Our surface today belongs to NrdR, a transcriptional repressor from Nocardia farcinica. It runs from the loop at the protein's N-terminus, along a beta strand, and through another loop onto neighbouring helices.

Here is the target: MHCPYCRHPDSRVVDSREAEEGAAIRRRRSCPNCGRRFTTVETAILSVVKRSGVTEPFSREKVIRGVRRACQGREVDDDALNLLAQQVEDAVRAKGSPEVPSHEVGLAILGPLRDLDEVAYLRFASVYRSFTSAEDFEREISEMRAARARAGATAD

And here is our starting design, an 86-residue minibinder: EPDISFIVTFDSKNKTADVKIYEVIDGKKILLNEGKLKYKEIIKDGKPYAQVYYRFKKDGKTYHFHFLHRKLKNGFQYVKAAIGVQ

The predicted pose of the binder on its target:
């Protein structure tokens, strides 16, 4: 771990504590080069719990792969996908739990994806919510209009 | 020992990091400083990272930061931050 004062690449841990209800680890460190002490904050591992009960680490790459499939044929660049994945991670971490059900990751994708590309959003939602008919798409389009109305009601 | 919160956003297109630093007082975030600067890429254990050193003075204190994110194929993931106040 680099010292923020002198940039020395090593330090000795003096103390460790969990913070933010397990979402972070705070460590007090001592720099062997300049002798100063500093605090490090490391985000705890965020886990996704599948419906099967299996857990795996949260992955921005997995989010991006899933969204990229929905964006096939759309003008969406890598920076937009990276921002979306960051927004999804931030939303999931804001719940304060070190574990999140996999369906909540999918829910967190929907809003940012709708803002990014409505066609990609409908593709993703059709798979995520298992659409079986044209009526399902009509319902989703109606919900998109309702969401715009709610956002417009809180406009500057 | 002030209670410090931060938001750091790395941008691969411009090779920059946006840094916002807050002090948390009674549960409220008060902005201390913000800035945008170029990040430096490094390789650690065969994996690419982006890092930024950030420093400012306010109210007689000097704040020192080191932010480290893993560089992924399509983005960045927070790894850790080092915070020093003197």
């Amino acid at each position: 771990m680099h010292c923020p004062y002198c940039r020395h690449p090593d330090s000795r841990v003096v103390d460790s504590r969990e913070a933010e209800e397990g979402a972070a680890i705070r460590r007090r460190r001592s720099c062997p080069n300049c002798g100063r002490r500093f605090t490090t904050v490391e985000t705890a591992i965020l886990s996704v719990v599948k419906r099967s009960g299996v857990t795996e680490p949260f992955s921005r790459e997995k989010v991006i792969r899933g969204v990229r499939r929905a964006c096939q044929g759309r003008e969406v660049d890598d920076d937009a996908l990276n921002l979306l994945a960051q927004q999804v991670e931030d939303a999931v971490r804001a719940k304060g739990s070190p574990e999140v059900p996999s369906h909540e990751v999918g829910l967190a994708i929907l809003g940012p994806l709708r803002d990014l590309d409505e066609v990609a959003y409908l593709r993703f939602a059709s798979v995520y919510r298992s659409f079986t008919s044209a009526e399902d798409f009509e319902r989703e389009i109606s919900e998109m209009r309702a969401a715009r109305a709610r956002a417009g009601a809180t406009a500057d | 020992e002030p209670d410090i919160s931060f938001i750091v956003t790395f941008d691969s297109k411009n090779k920059t990091a946006d840094v916002k630093i807050y002090e948390v007082i009674d549960g409220k975030k008060i902005l201390l400083n913000e800035g945008k600067l170029k990040y430096k890429e490094i390789i650690k254990d065969g994996k690419p990272y982006a890092q930024v050193y950030y420093r400012f003075k306010k109210d007689g204190k000097t704040y020192h930061f080191h932010f480290l994110h893993r560089k992924l194929k399509n983005g960045f993931q927070y790894v850790k931050a080092a915070i020093g106040v003197q």

The structures and binding effects we discuss may look plausible, but all are computed and none is measured. In each round, a script edits the best design so far, which we call the parent.

## Round 1: Y78F

We begin with Y78F, in the binder's seventh strand. The starting design has no reliable placement on the target, so we cannot say what Tyr78 touches. The Y78F variant is predicted to keep roughly the parent's affinity. Removing the hydroxyl leaves the placement unresolved, and the parent stays.

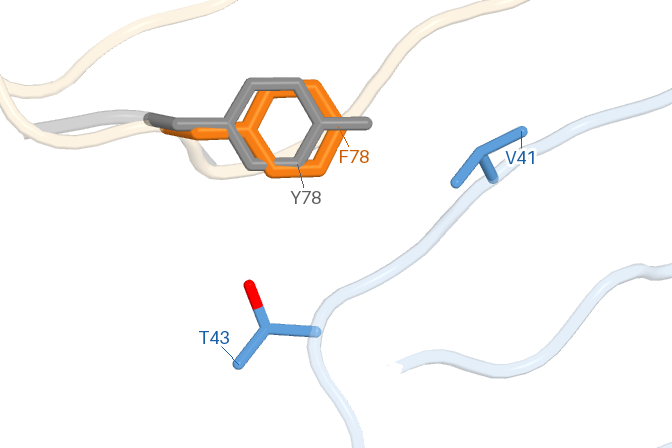
Y78F near target Val41 and Thr43, with the old binder laid onto the new pose, the old side chain gray, the new one orange and target residues blue. In every panel, a dashed line is a polar contact in that particular model; only those that persist from model to model count as bonds in the text.

## Round 2: Y53K/N74S

Next come the binder's Tyr53, in strand five, and Asn74, in a loop, both with unknown partners. Y53K/N74S on the target is a probable wash, by prediction. There is still no dependable pose to interpret, and we keep neither edit.

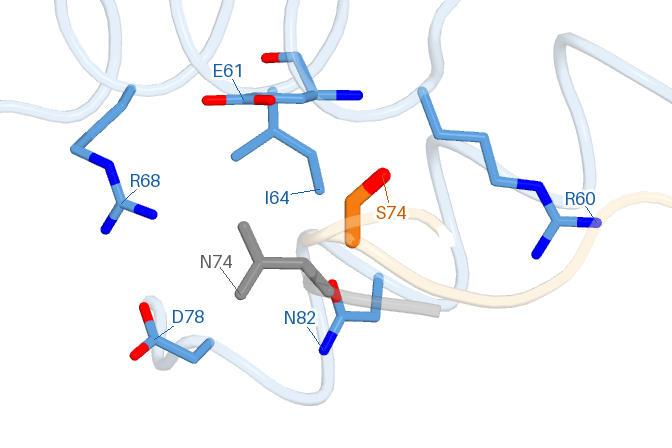
N74S, with target residues including Arg60, Glu61 and Asn82.

## Round 3: Q77D

Q77D puts an acid in strand seven, where the binder's Gln77 has no assignable contacts. The variant is predicted to be affinity-preserving. Its position on the target remains uncertain, so we continue from the starting design.

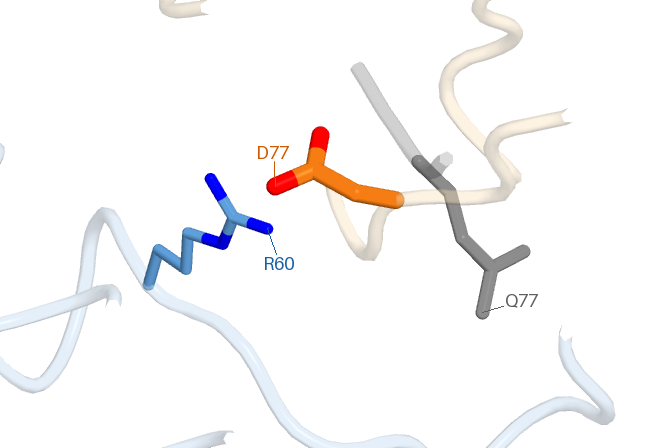
Q77D and target Arg60, with the old binder laid onto the new pose.

## Round 4: F6W/Y53W/N74D/K80Q

Now the binder's Phe6, in strand one, changes together with Tyr53, Asn74 and strand seven's Lys80. None has known partners. The binder with F6W/Y53W/N74D/K80Q is predicted to outbind the parent by a wide margin, and becomes the new parent.

We now have a pose to read. Its Trp6 rests on target Val41, Trp53 on target His2 and Arg7, and Gln80 on target Met1 and Glu42, while Asp74 finds no lasting partner. The broad tryptophan rings may help seat the binder, but we cannot credit any single edit.

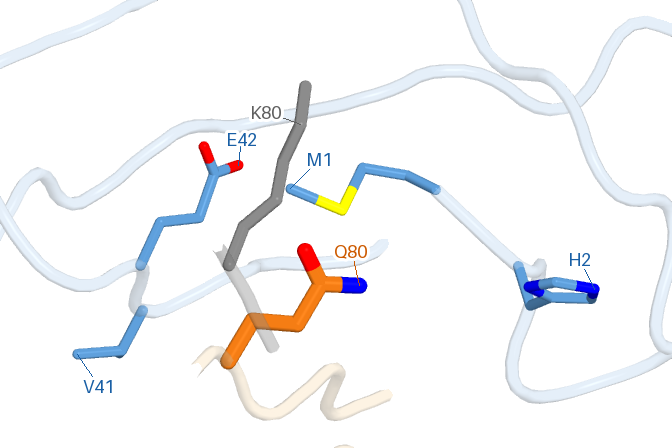
K80Q among target Met1, His2, Val41 and Glu42.

## Round 5: Q77Y

Q77Y replaces the binder's Gln77, which makes no consistent contact in this parent. The variant is expected to hold about the same affinity. Tyr77 reaches target Pro57, and binder Lys47 pairs with target Glu99, but the added contacts bring no clear benefit. We keep glutamine.

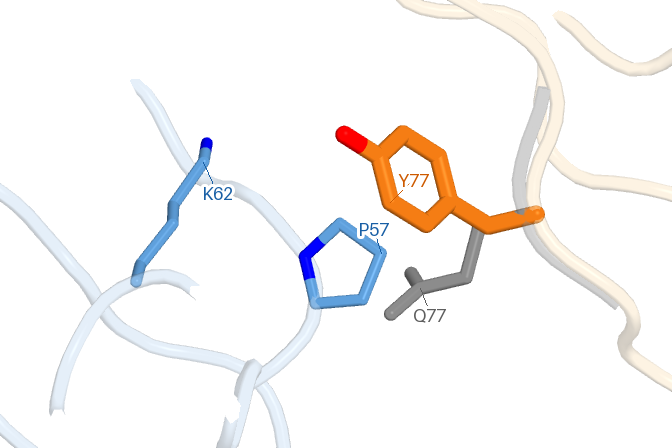
Q77Y near target Pro57 and Lys62, with the old binder laid onto the new pose.

## Round 6: W53I

W53I removes the binder's ring that lies against target His2 and Arg7. The prediction here is a probable impairment. The binder can no longer be placed reliably, which suggests that a short, branched side chain cannot replace a flat face against histidine and arginine. Trp53 stays.

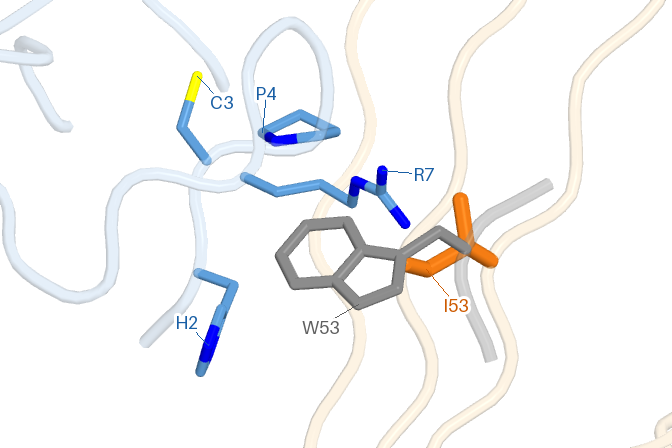
W53I beside target His2, Cys3, Pro4 and Arg7.

## Round 7: H64M/H66G

In the binder's sixth strand, His64 covers target Pro4 and Tyr5, and His66 meets target His2. Variant H64M/H66G is modelled as affinity-preserving. Met64 keeps the same partners, while Gly66 only grazes target Pro4. Neither histidine seems essential, though the parent retains both.

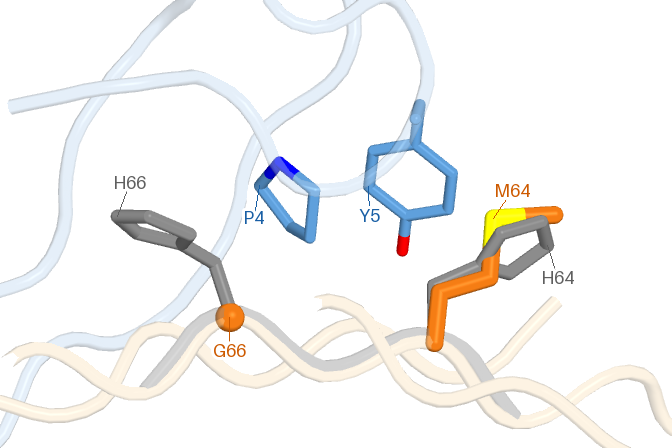
H64M/H66G near target Pro4 and Tyr5, with the old binder laid onto the new pose.

## Round 8: I7L/T9N

Back in strand one, the binder's Ile7 and Thr9 have no regular contact with the target. The binder with I7L/T9N is predicted to outbind the parent, and we carry both edits forward.

Leu7 now lies against a target helix at Asn82, Leu83 and Gln86, and Asn9 also meets that Asn82. Binder Lys20 gains a salt bridge to target Asp79. Leucine's different branching may fit the helix better, although the two edits are not tested separately.

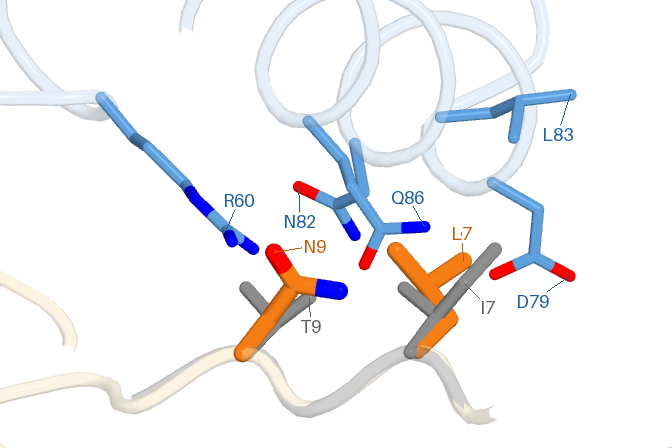
I7L/T9N near target Asp79, Asn82, Leu83 and Gln86, with the old binder laid onto the new pose.

## Round 9: V85Y

Near the end of strand seven, binder Val85 hydrogen-bonds through its backbone to target Tyr5. The V85Y variant is expected to retain the parent's affinity. Tyr85 makes the same bond, which needs no particular side chain and may explain the tolerance. We keep valine.

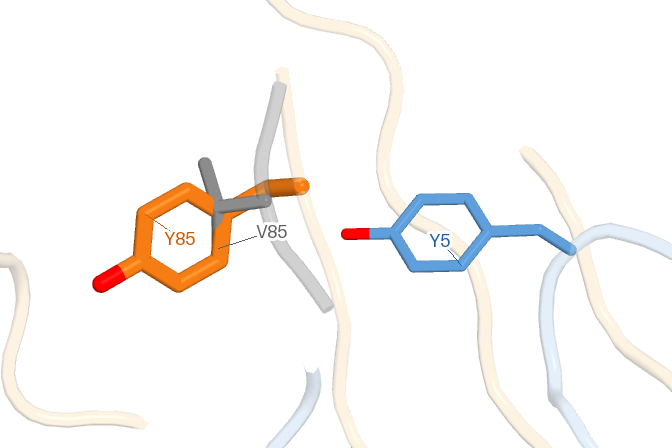
V85Y beside target Tyr5.

## Round 10: Q77F

In the current parent, binder Gln77 touches target Leu46 and hydrogen-bonds to the backbone of Leu46 and Phe58. For Q77F, the computed verdict is a probable impairment.

The ring contacts target Ile45, Leu46, Pro57 and Phe58, but cannot make the amide's hydrogen bonds. Binder Asp11 also comes close to the like-charged target Glu61. Extra packing apparently fails to cover these costs, so Gln77 stays.

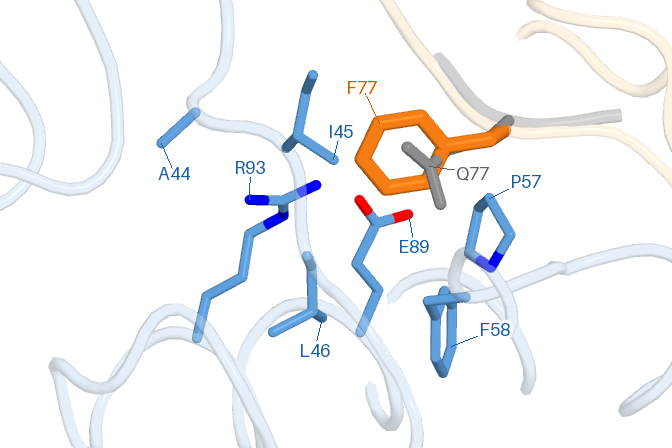
Q77F among target Ile45, Leu46, Pro57 and Phe58.

## Round 11: Y78L

Binder Tyr78 leans on target Thr43, bonds to it through its own backbone, and hydrogen-bonds to the backbone of target Val41. Variant Y78L is predicted to be strongly affinity-enhancing, and becomes the parent.

Leu78 keeps only the backbone bond to target Thr43, so its own contacts do not explain the gain. Look next door, though: binder Gln77 adds packing against target Ile45 and a hydrogen bond to Arg93, while binder Lys29 bonds to target Gln86. Some other contacts disappear, but the smaller side chain may let the interface settle more favorably.

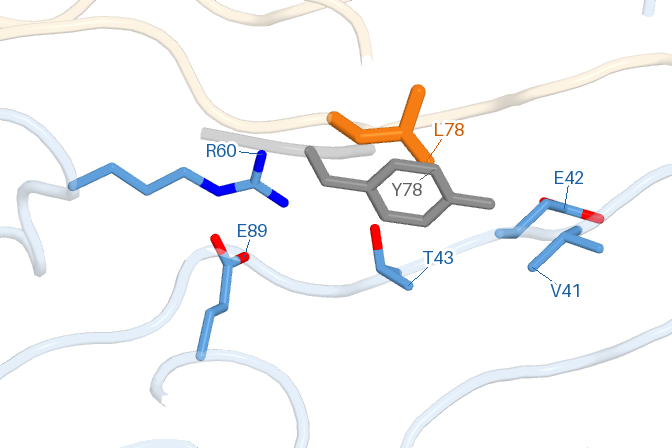
Y78L near target Val41, Glu42 and Thr43.

## Round 12: W6F/W53D/Q77Y/Q86E

Binder Trp6 contacts target Val41 and Gln86, Trp53 covers target His2 and Arg7, and Gln77 holds the network we just saw. The binder's own Gln86, ending strand seven, touches target Tyr5. The binder with W6F/W53D/Q77Y/Q86E is predicted to underperform the parent badly.

Asp53 and Glu86 form salt bridges to target Arg7 and Arg36, respectively. However, Phe6 loses target Val41, Asp53 loses target His2, and Tyr77 lacks glutamine's hydrogen bonds. Any of these losses could contribute, and we discard the set.

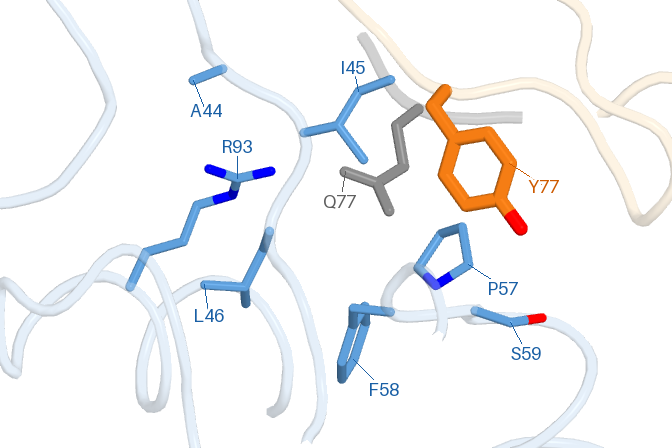
Q77Y among target Ile45, Leu46, Pro57 and Arg93.

## Round 13: V8W

Binder Val8, in strand one, only brushes target Arg60. The V8W variant is expected to keep about the parent's affinity. Even tryptophan makes only a glancing contact there, so this position seems to offer little grip. The parent stays.

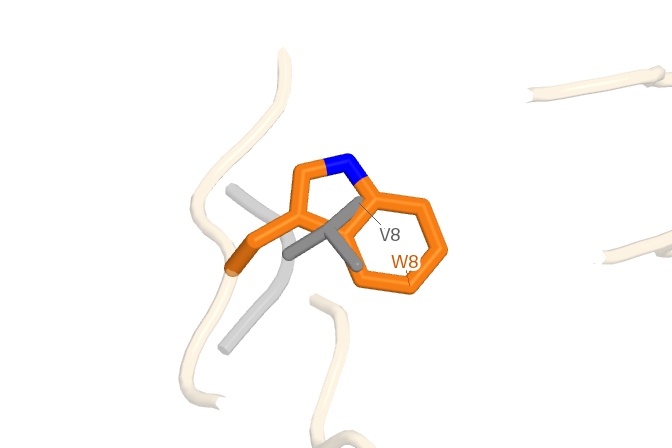
V8W, with no target residue near enough to draw.

## Round 14: Q77Y

Q77Y returns alone, with binder Gln77 now bonded to target Arg93 and the backbone of Leu46 and Phe58. This time the prediction is a large impairment.

Tyr77 touches only target Pro57, and binder strand one loses contacts with the target helix. Why the difference from round 5? There, glutamine had no steady contacts to give up. The cost of an edit probably depends on what the parent has already built, and we keep Gln77.

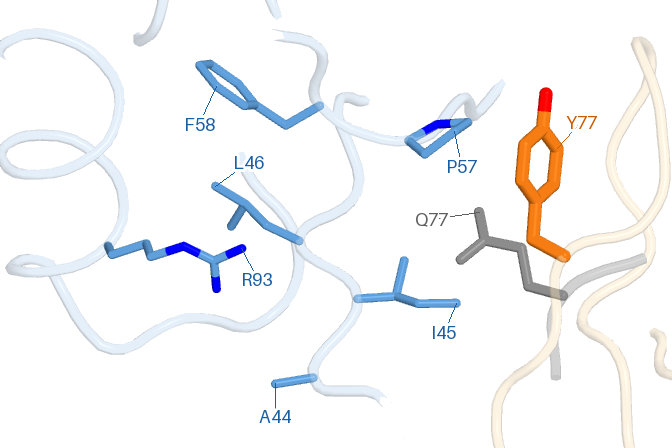
Q77Y beside target Leu46, Pro57, Phe58 and Arg93.

## Round 15: W6Q/D74Y

Binder Trp6 contacts target Val41 and Gln86, while Asp74 has a salt bridge to target Lys62 and a backbone bond to Ser59. Variant W6Q/D74Y is computed to be affinity-preserving.

Gln6 hydrogen-bonds to target Arg60 and Glu89. Tyr74 keeps the backbone bond and lies against target Glu56 and Lys62. New contacts may balance lost ones, and the parent is unchanged.

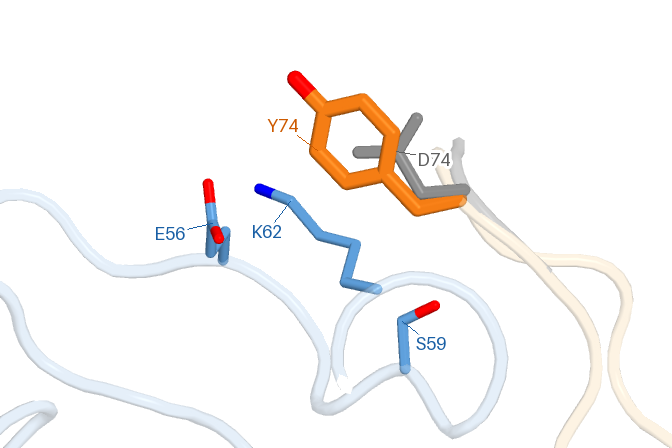
D74Y with target Glu56, Ser59 and Lys62.

## Round 16: H64M/Q77Y

Here we replace binder His64, over target Pro4 and Tyr5, along with the hydrogen-bonded Gln77. The binder with H64M/Q77Y is predicted to fall far short of the parent.

Met64 preserves its packing, while Tyr77 meets target Ile45 and Pro57 without hydrogen bonds. Given round 14, Q77Y is the likely cause. Neither edit goes forward.

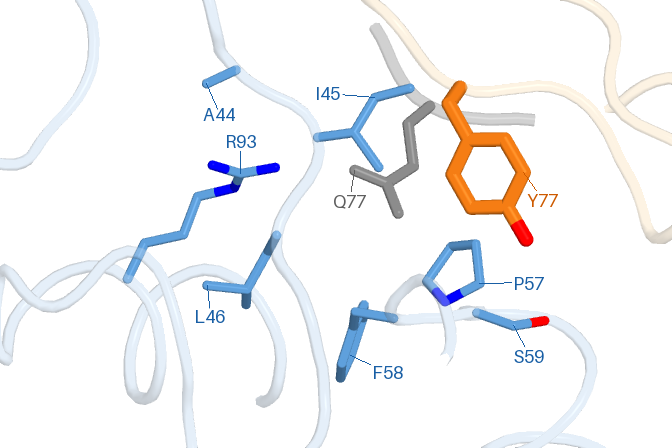
Q77Y near target Ile45, Pro57, Phe58 and Ser59.

## Round 17: W53V/Q77V/V79Q/I83H

Alongside binder Trp53 and Gln77, with their familiar contacts, we change Val79 and Ile83 in strand seven, which pair backbone to backbone with target Thr43 and Thr39. The W53V/Q77V/V79Q/I83H variant is expected to lose a great deal of affinity.

Gln79 and His83 preserve the pairing and add contacts. But Val53 scarcely reaches target Arg7, and Val77 has no stable partner. Those short side chains are plausible causes, though neither is isolated. We keep the parent.

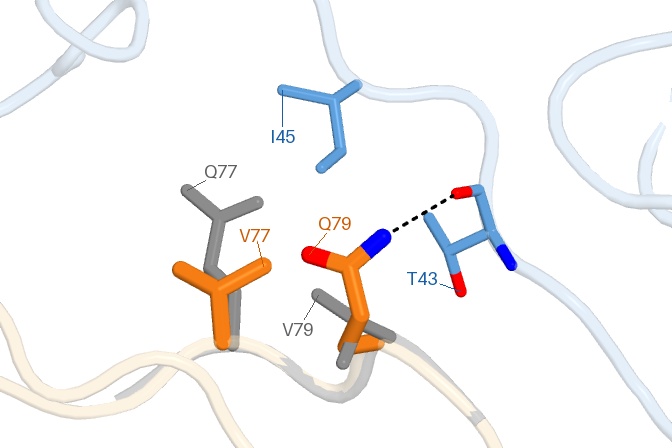
Q77V/V79Q near target Thr43 and Ile45, with the old binder laid onto the new pose.

## Round 18: N9S/W53Y/H64F/Q80K

Binder Asn9 touches target Asn82, while binder Trp53, His64 and Gln80 cover the target's N-terminal loop. N9S/W53Y/H64F/Q80K on the target is, by prediction, a probable wash.

Ser9 only skims target Asn82. Tyr53 still lies on target Arg7, Phe64 on target Pro4 and Tyr5, and Lys80 on target Met1 and now Glu42. Retaining rings at 53 and 64 may preserve enough packing. The parent stays.

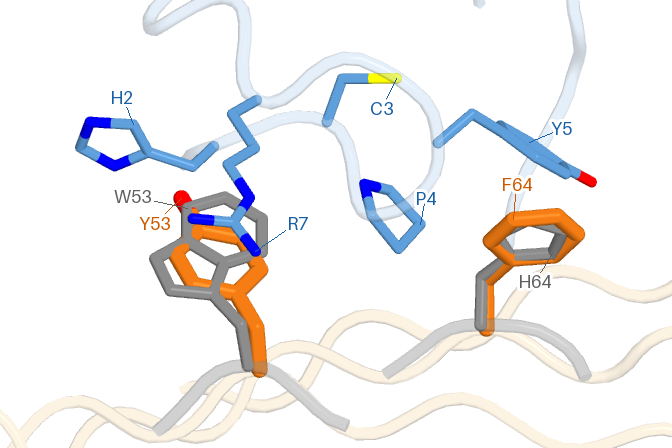
W53Y/H64F against target His2, Pro4, Tyr5 and Arg7.

## Round 19: H66Y

Binder His66 rests against target His2. The binder with H66Y is predicted to match the parent. Tyr66 keeps that contact and adds target Pro4, but since glycine was also tolerated, this position probably contributes little. We keep histidine.

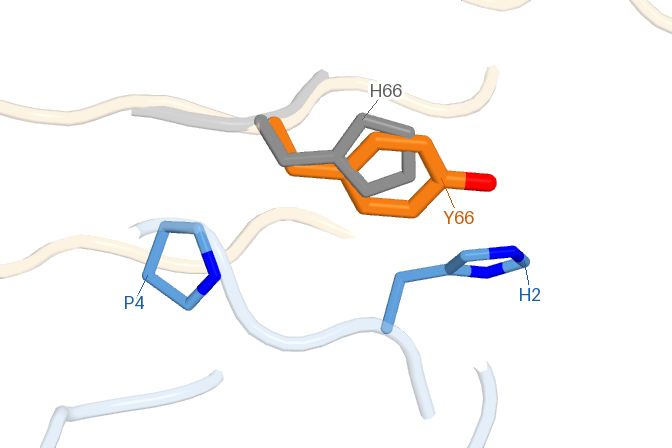
H66Y beside target His2 and Pro4.

## What the target wants

Our best design is the parent from round 11, carrying F6W/I7L/T9N/Y53W/N74D/Y78L/K80Q. It has a confidently modelled interface and is predicted to bind far better than the start.

Here is its sequence: EPDISWLVNFDSKNKTADVKIYEVIDGKKILLNEGKLKYKEIIKDGKPYAQVWYRFKKDGKTYHFHFLHRKLKDGFQLVQAAIGVQ

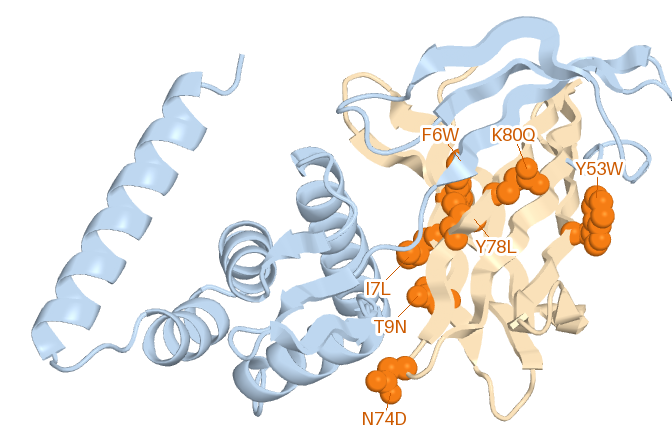
The whole final complex, with the target pale blue, the binder pale orange and side chains that differ from the start as orange spheres.

So what do the predictions favor? At the centre, they favor strand pairing, with binder Val79, Ala81 and Ile83 bonding backbone to backbone with target Thr43, Val41 and Thr39. Just before that stretch, leucine at binder position 78 does much better than tyrosine. Position 77 favors glutamine, whose amide reaches target Arg93 and the backbone of Leu46 and Phe58.

Over the target's N-terminal loop, the predictions favor an aromatic ring at binder position 53: tryptophan, or tyrosine in the combination tested. Against the target helix around Asn82, they favor binder Leu7 and Asn9 as a pair. Binder positions 8, 64, 66 and 85 look permissive, and 6 and 74 tolerate a joint change.

They argue against small, nonaromatic side chains at 53, and against replacing Gln77 once its hydrogen bonds have formed. In the variants we have seen, neither added packing nor new salt bridges make up for those losses.